The target is a type II secretion system protein GspE N-terminal domain-containing protein from the FCB group, possibly a single domain of it.

Target sequence: MKKYGELVLEEGFATEEQIRTALEYQKTSDTLLGKVLVDMGIITLEQQYDLNHLHKLPDNQGKRIGELAVLNGFATESDIERALAFQKKVKGFLGDIMIELGYITAKQHEIILAMQRD

Starting antibody Fv: VH: QVHLVQSGSELKKPGASVKVSCKASGYKFTLLLMKWVRQAPGQGLEWMGWIDPDEGVAAYAQGFTGRFVFSLDTSVDTAFLEISSLKTEDTGIYYCATKQLLRAPDGTPTLIKDGVWGRGTLVTVSS VL: QSVLTQPPSASGTPGQSVNISCSGSSSNIGKMNVYWYQQLPGTAPKLLIYRNNQRPSGVPDRFSGSKSDTSASLAISGLRSEDEADYYCATWDVATQAYLFGGGTKLTVL

Structure prediction before any mutation:
């Protein structure tokens, strides 16, 4: 019996790295918003480091990472809302995580689920 | 006043190594990322990557993940670019750049990307 | 392959206006902020526009940036001989995970 991620890789629907990223979210009980923003393609890794530096400044200690991202023009408020909603789903199923990250489509997800039933 | 002072021109033969320095002043060195950009003669700009002086973590653009190494000496607020096994196509001007802290209208500290540049270091590789 | 396309040259006379275009895609200009750099002959690049249309301190308001869909534009009004330089657009490309510079536009002031 093959696991969901193995089938996704064999069908060529996602890369090994994309599957590893999604599995990390599934296993982690605490995921930082900055990492979510990078993985969703909303901000760059460089911008994640920028936000971390800004957040450490005394005048910014009470600011959330999402607020700083919007203020610096790295993301829109809508982008932050979408990323926050994804964080609440990180305890979800691997297929749902991969759809939200844009690594697979809902149709590809259904194909994999059908393959797991045999 | 944020300033970046780069080391002088280098003339090298293929196969040699070079280490370009970029000394920062006017800010706490660990607060801002250091970026490296290449410009071949008569050509445009190429992003090479960046290094975080706080954590020592570097990110390299594709094409710069082998012979190019970013490093730091935080005791003298200096970033370095080392290029090993030099090739003639490595000839060009190498710039360091960093960001500038600004304040938003409400007083919140924010950043400008690539607001401060060094003058560049010419590296010439010829046999 | 992701590319930011700029005209290789542009020209104008003193006092006129010129626009420099930068064409990209939905994975870069369509999603990410655009930056513009001025490079005067023999000097380092200088940030001219950040976050699509913002000017750093010291950049005159005759320089302005805009973007629409997958293209960006740098507008220079009241053209002066000192504006003769190379101009580069830049942005992040999400698809290739690379920071892209346009090929540059050489502006000549006639």
């Amino acid at each position: 019996m093959k696991k969901y991620g193995e089938l996704v890789l064999e069908e060529g629907f996602a890369t090994e790295e994309q599957i590893r990223t999604a599995l990390e979210y599934q296993k982690t009980s605490d995921t930082l918003l900055g990492k979510v923003l990078v993985d969703m393609g909303i901000i760059t890794l460089e911008q994640q480091y920028d936000l971390n530096h800004l957040h450490k400044l005394p005048d910014n200690q009470g600011k959330r990472i999402g607020e700083l991202a919007v203020l610096n023009g790295f993301a829109t408020e809508s982008d932050i809302e979408r990323a926050l909603a994804f964080q609440k789903k990180v305890k979800g199923f691997l297929g749902d995580i991969m759809i939200e990250l844009g690594y697979i489509t809902a149709k590809q997800h259904e194909i994999i689920l059908a393959m797991q039933r045999d | 006043q944020v300033h970046l002072v780069q080391s002088g021109s280098e003339l090298k033969k293929p196969g040699a190594s070079v280490k370009v320095s970029c000394k920062a002043s006017g800010y706490k060195f660990t607060l801002l990322l250091m970026k490296w950009v290449r410009q071949a003669p008569g050509q445009g700009l190429e992003w090479m990557g960046w290094i975080d002086p706080d954590e020592g973590v570097a990110a390299y653009a594709q094409g710069f993940t082998g012979r190019f190494v970013f490093s730091l000496d935080t005791s003298v607020d200096t970033a370095f670019l080392e290029i090993s096994s030099l090739k003639t196509e490595d000839t060009g001007i190498y710039y360091c750049a960093t960001k500038q802290l600004l304040r938003a209208p409400d007083g919140t500290p924010t950043l400008i990307k690539d607001g401060v540049w060094g003058r560049g270091t010419l590296v010439t590789v010829s046999s | 392959q992701s590319v930011l396309t700029q005209p290789p040259s542009a020209s104008g006379t003193p006092g006129q206006s010129v626009n420099i275009s930068c064409s990209g895609s939905s994975s870069n200009i369509g999603k990410m902020n655009v930056y513009w750099y001025q490079q005067l002959p023999g000097t380092a690049p200088k940030l001219l526009i950040y976050r699509n249309n913002q000017r750093p301190s010291g950049v005159p308001d005759r320089f302005s940036g805009s973007k629409s869909d997958t293209s960006a534009s740098l507008a220079i009004s009241g053209l002066r001989s000192e504006d003769e330089a190379d101009y580069y657009c830049a942005t992040w490309d999400v698809a290739t995970q690379a920071y892209l510079f346009g090929g540059g536009t050489k502006l000549t002031v006639l």

The site is largely helical, mixing acidic E46, D50 and D59 with L45, Y49, H53, L54, L57, L71 and N72. Binder residues are marked HC (heavy chain) or LC (light chain), and unmarked residues are the target's. Numbering is sequential along each chain. All structures here, and all gains, losses and ties, are computed rather than measured.

## Step 1: HC D52N and HC L111Q

What happens when HC D52N and HC L111Q introduce amides?

Result: Predicted binding is about unchanged. HC N52 still rests on Y49 but loses the hydrogen bond to H53. HC Q111 leaves D50 and L54, and the backbone bond to N72 passes to HC T110, which may compensate.

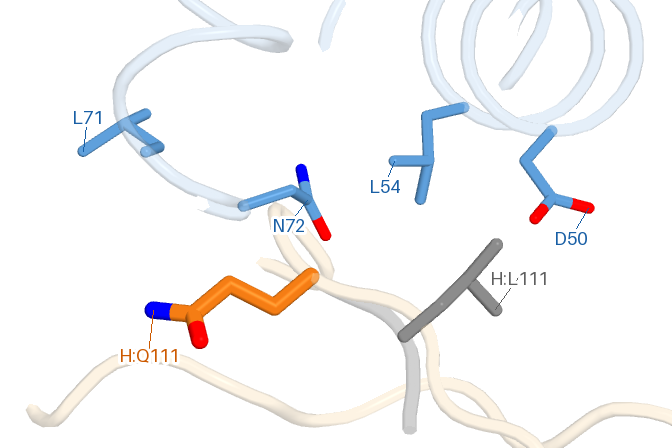
HC L111Q beside D50, L54, L71 and N72, with the old side chain gray, the new one orange and target residues blue. These views use one predicted model apiece and draw its polar contacts as dashes; the description keeps to bonds found in a majority of the models.

## Step 2: HC L33K and HC L111Y

How do HC L33K and HC L111Y fare?

Result: The variant scores far below the starting design. HC L33 lay against E46 and Y49, and HC L111 against D50 and L54. The variant cannot be placed reliably, so contacts cannot explain the drop.

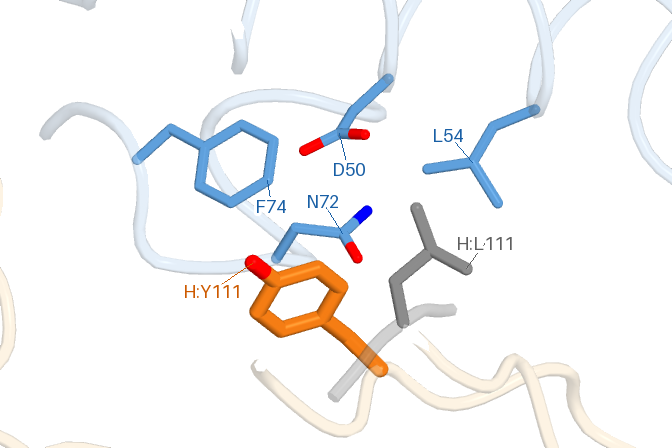
HC L111Y, overlaid on the earlier pose, near D50, L54, N72 and F74.

## Step 3: HC P109A

What does HC P109A do?

Result: It is predicted to improve binding and is carried forward. Alanine keeps the backbone hydrogen bond to N60 but gives up proline's packing against L57, D59 and N60. The contacts do not explain the gain, though a freer loop might.

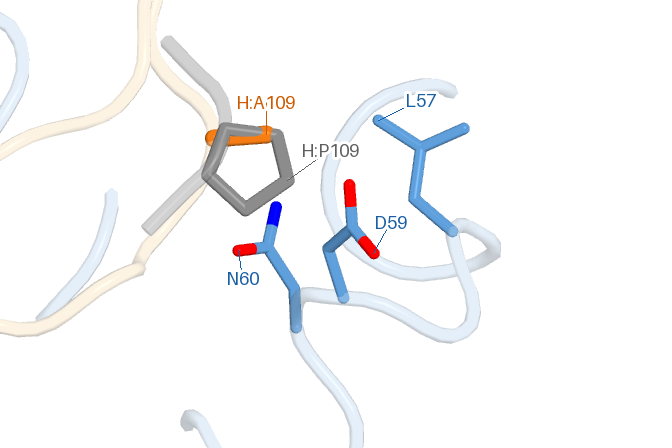
HC P109A near L57, D59 and N60.

## Step 4: HC I112L and LC W92D

What follows from HC I112L with LC W92D?

Result: The pair is expected to enhance affinity, and both are kept. The pose shifts. HC I112 had no steady contact, whereas HC L112 nestles against D50 and L54 and bonds to N72 through its backbone. HC T110 now engages L57, D59 and N60. LC D92 trades packing on T44 for a hydrogen bond to Q47, near the like-charged E46. Neither mutation can be credited alone.

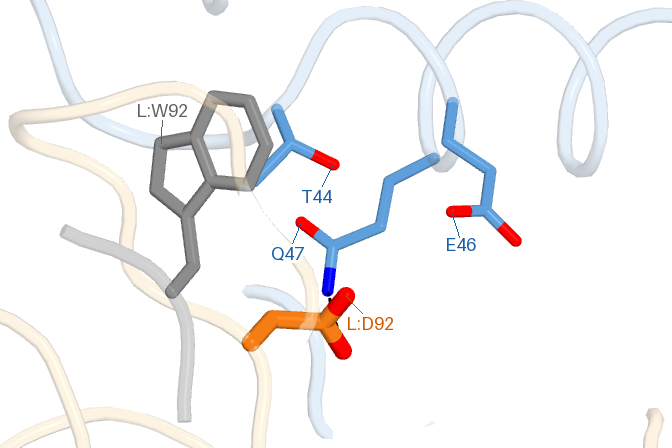
LC W92D beside T44, E46 and Q47.

## Step 5: HC D54Q and LC V94F

How do HC D54Q and LC V94F compare with the best design so far?

Result: They are predicted to impair binding. Neutral HC Q54 gains a hydrogen bond to H53 but forfeits the K56 salt bridge. LC F94 reaches only G41, where valine also met I42 and I43. Either loss could matter.

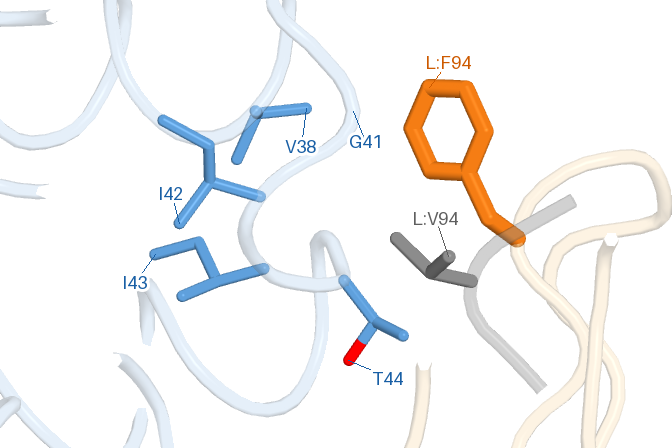
LC V94F near G41, I42 and I43.

## Step 6: HC L33W and LC K31R

What comes of the larger side chains in HC L33W and LC K31R?

Result: Expected affinity falls sharply. HC W33 exchanges contact with Y49 for a hydrogen bond to D50, and HC T30 loses its backbone bond to H53. LC R31 adds packing on I42 and a salt bridge to D79, so the bulky tryptophan seems the likelier cause.

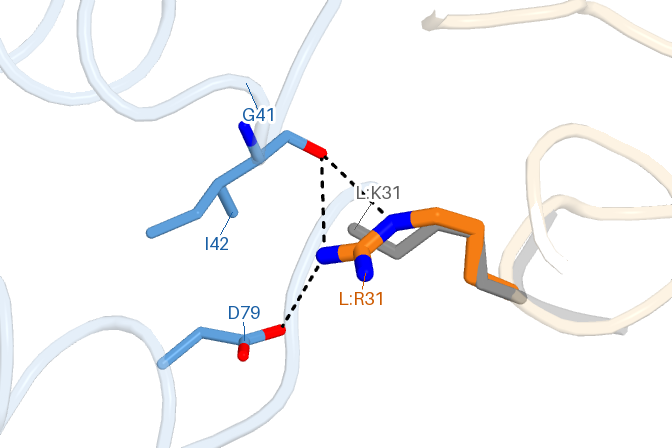
LC K31R with G41, I42 and D79.

## Step 7: HC D54E and LC M32N

What is the effect of HC D54E with LC M32N?

Result: The variant is predicted to bind more tightly and becomes the best design so far. The longer HC E54 hydrogen-bonds to H53 while retaining the K56 salt bridge that glutamine lost. LC N32 replaces packing against Q47 with a hydrogen bond. Both polar matches may contribute.

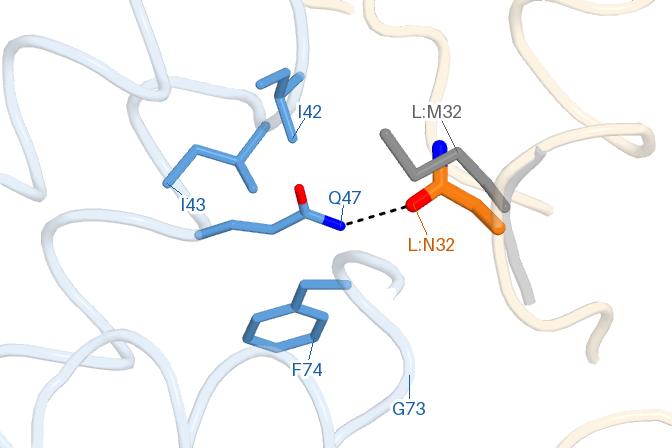
LC M32N near Q47, G73 and F74.

## Step 8: HC T110I

Does removing a hydroxyl with HC T110I matter?

Result: The variant scores about level and is not kept. Isoleucine packs against D59 instead of hydrogen-bonding to it, and retains the L57 and N60 contacts. The hydroxyl appears dispensable.

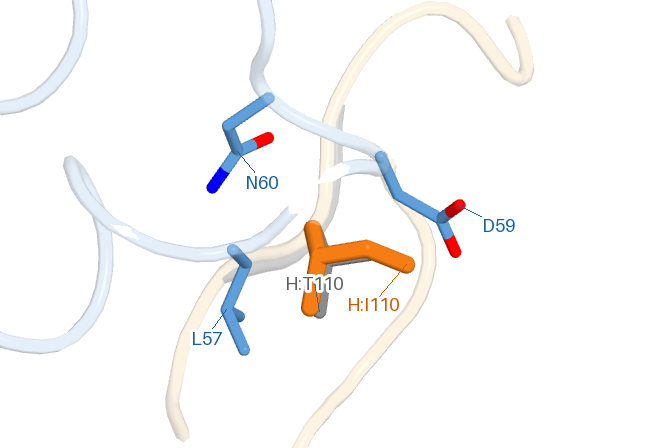
HC T110I beside L57, D59 and N60.

## Step 9: HC W50R

What happens when HC W50R swaps an aromatic side chain for a charged one?

Result: The mutation is expected to reduce affinity. Tryptophan covered L45, E46 and Y49, while arginine only grazes L45. Nearby, HC V57 loses Y49 and HC E54 loses its K56 salt bridge, suggesting that the broad ring also supports its neighbors.

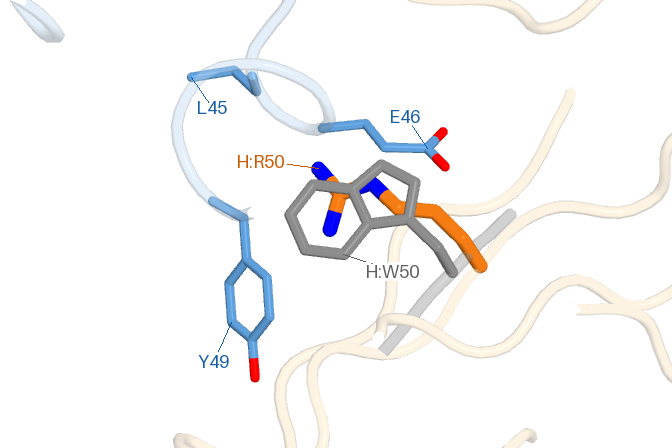
HC W50R with L45, E46 and Y49.

## Step 10: HC T110V and LC N32F

How do the nonpolar mutations HC T110V and LC N32F fare?

Result: Predicted binding hardly moves, and neither is adopted. HC V110 behaves like the earlier isoleucine. LC F32 lies against Q47 and F74, perhaps offsetting the lost hydrogen bond to Q47.

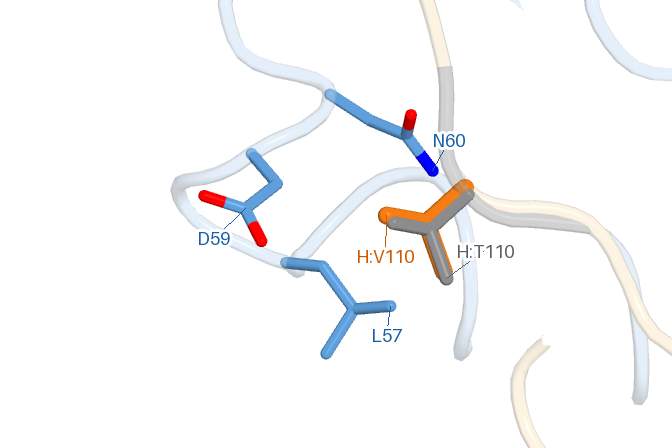
HC T110V near L57, D59 and N60.

## Step 11: HC L112F

What does the ring of HC L112F change?

Result: Expected affinity is similar, so leucine stays. Phenylalanine keeps D50 and L54 and adds H53, but the backbone bond to N72 disappears. These changes may cancel.

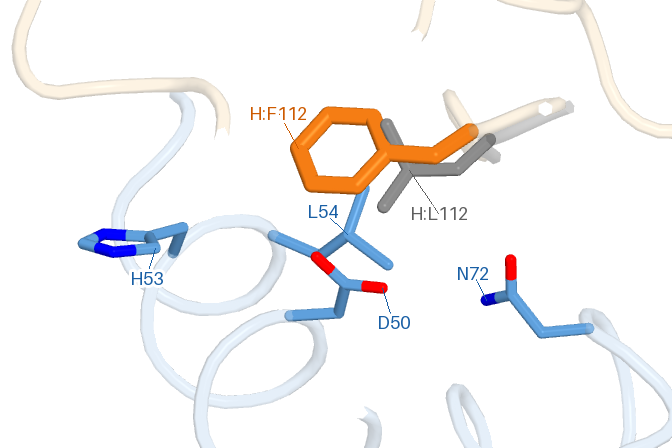
HC L112F among D50, H53, L54 and N72.

## Step 12: LC V94G and LC Q97N

What follows when LC V94G and LC Q97N trim side chains?

Result: The variant is predicted to bind more weakly. Glycine gives up valine's packing against I43. LC N97 still bonds to the L45 backbone but no longer rests on T44. Reduced packing plausibly explains the decline.

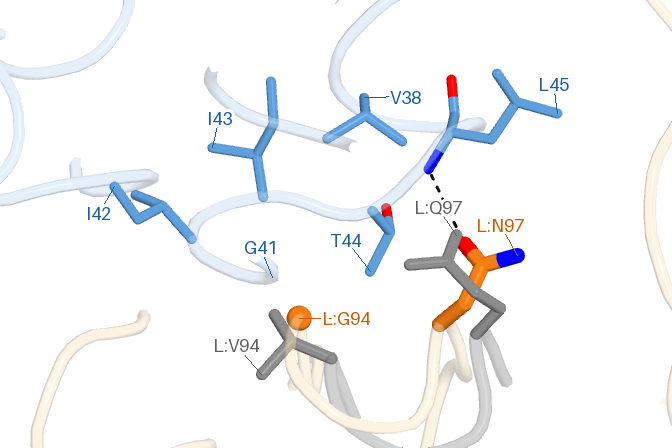
LC V94G and LC Q97N beside I43, T44 and L45.

## Step 13: LC D92N

What does removing a charge with LC D92N do?

Result: It roughly ties with the best design so far, which stands. Asparagine removes the like-charge pairing with E46 but only brushes T44, E46 and Q47. Any repulsion was probably mild.

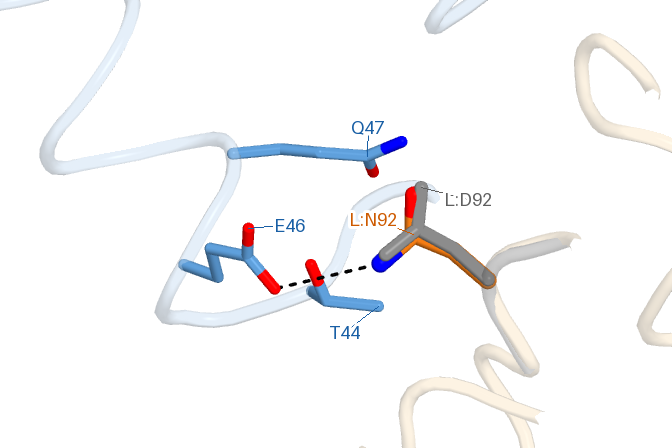
LC D92N near T44, E46 and Q47.

## Step 14: HC K35L and LC R51K

How does the design respond to HC K35L and LC R51K?

Result: Together they are predicted to impair binding. Leucine cannot form HC K35's salt bridge to E46, and the shorter LC K51 loses arginine's hydrogen bonds to the L71 and N72 backbone. Their separate costs are unknown.

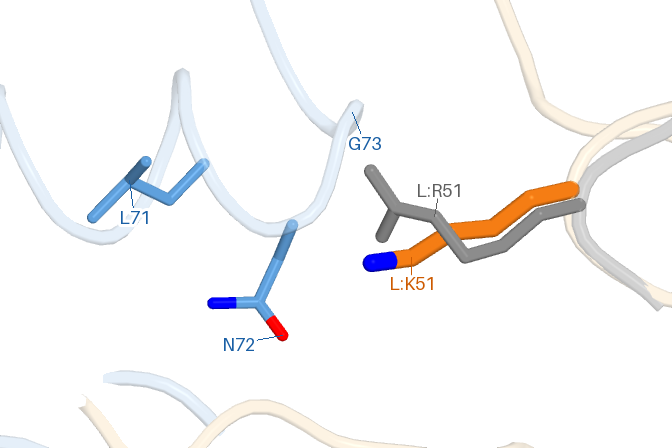
LC R51K beside L71, N72 and G73.

## Step 15: HC D52R and HC L111G

What comes of combining HC D52R and HC L111G?

Result: The variant scores far below the best design so far. HC R52 stays on Y49 but loses the hydrogen bond to H53, and glycine removes leucine's packing against L71 and N72. Milder mutations here were tolerated in step 1, so charge reversal, added bulk or the missing side chain may be responsible.

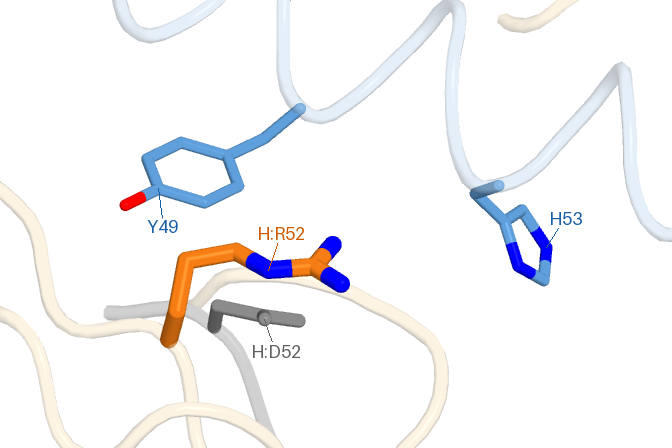
HC D52R with Y49 and H53.

## Step 16: HC K99L and LC R51H

What do HC K99L and LC R51H do together?

Result: They are expected to reduce affinity greatly. HC K99's salt bridges to E46 and D50 vanish, as do LC R51's bonds to the L71 and N72 backbone. Stripping a positive partner from these acids is probably costly, though neither mutation is tested alone.

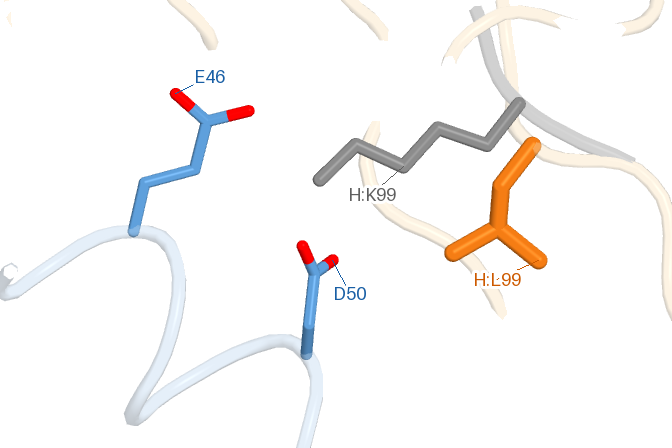
HC K99L beside E46 and D50.

## The final design

The overall best comes from step 7 and scores far above the start, with a confidently predicted interface. It carries HC D54E, HC P109A, HC I112L, LC M32N and LC W92D.

Final sequence: VH: QVHLVQSGSELKKPGASVKVSCKASGYKFTLLLMKWVRQAPGQGLEWMGWIDPEEGVAAYAQGFTGRFVFSLDTSVDTAFLEISSLKTEDTGIYYCATKQLLRAPDGTATLLKDGVWGRGTLVTVSS VL: QSVLTQPPSASGTPGQSVNISCSGSSSNIGKNNVYWYQQLPGTAPKLLIYRNNQRPSGVPDRFSGSKSDTSASLAISGLRSEDEADYYCATDDVATQAYLFGGGTKLTVL

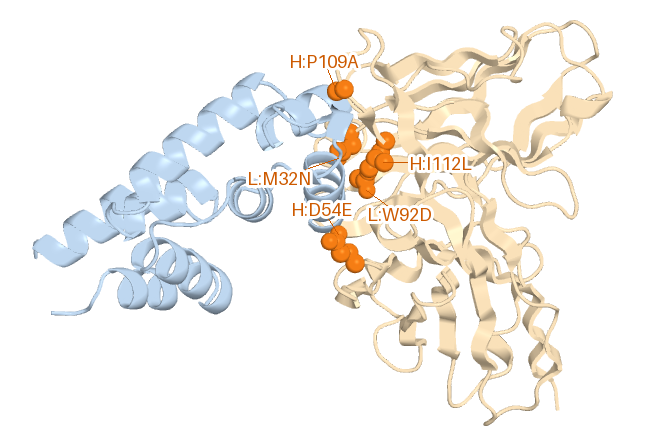
The final complex, with the target pale blue, the binder pale orange and the mutated side chains as orange spheres.

## What this target wants

The predictions favor nonpolar cover over L45 and Y49, supplied by aromatic HC W50 with HC L33 and HC V57, beside positive HC K35 and HC K99 at the E46 and D50 patch. They favor an acid at HC 54 that reaches both H53 and K56, hydrophobic residues at HC 111 and HC 112, and LC R51 against the L71 and N72 backbone. LC V94 and LC Q97 suit the stretch from I43 to L45, and alanine is preferred to proline at HC 109.

HC 110 and LC 32 appear to accept polar or nonpolar side chains. The predictions argue against arginine at HC 50 and, on evidence from paired mutations, against lysine or tryptophan at HC 33, arginine at HC 52, glycine at HC 111, glycine or phenylalanine at LC 94, and replacing LC R51 or the lysines facing E46.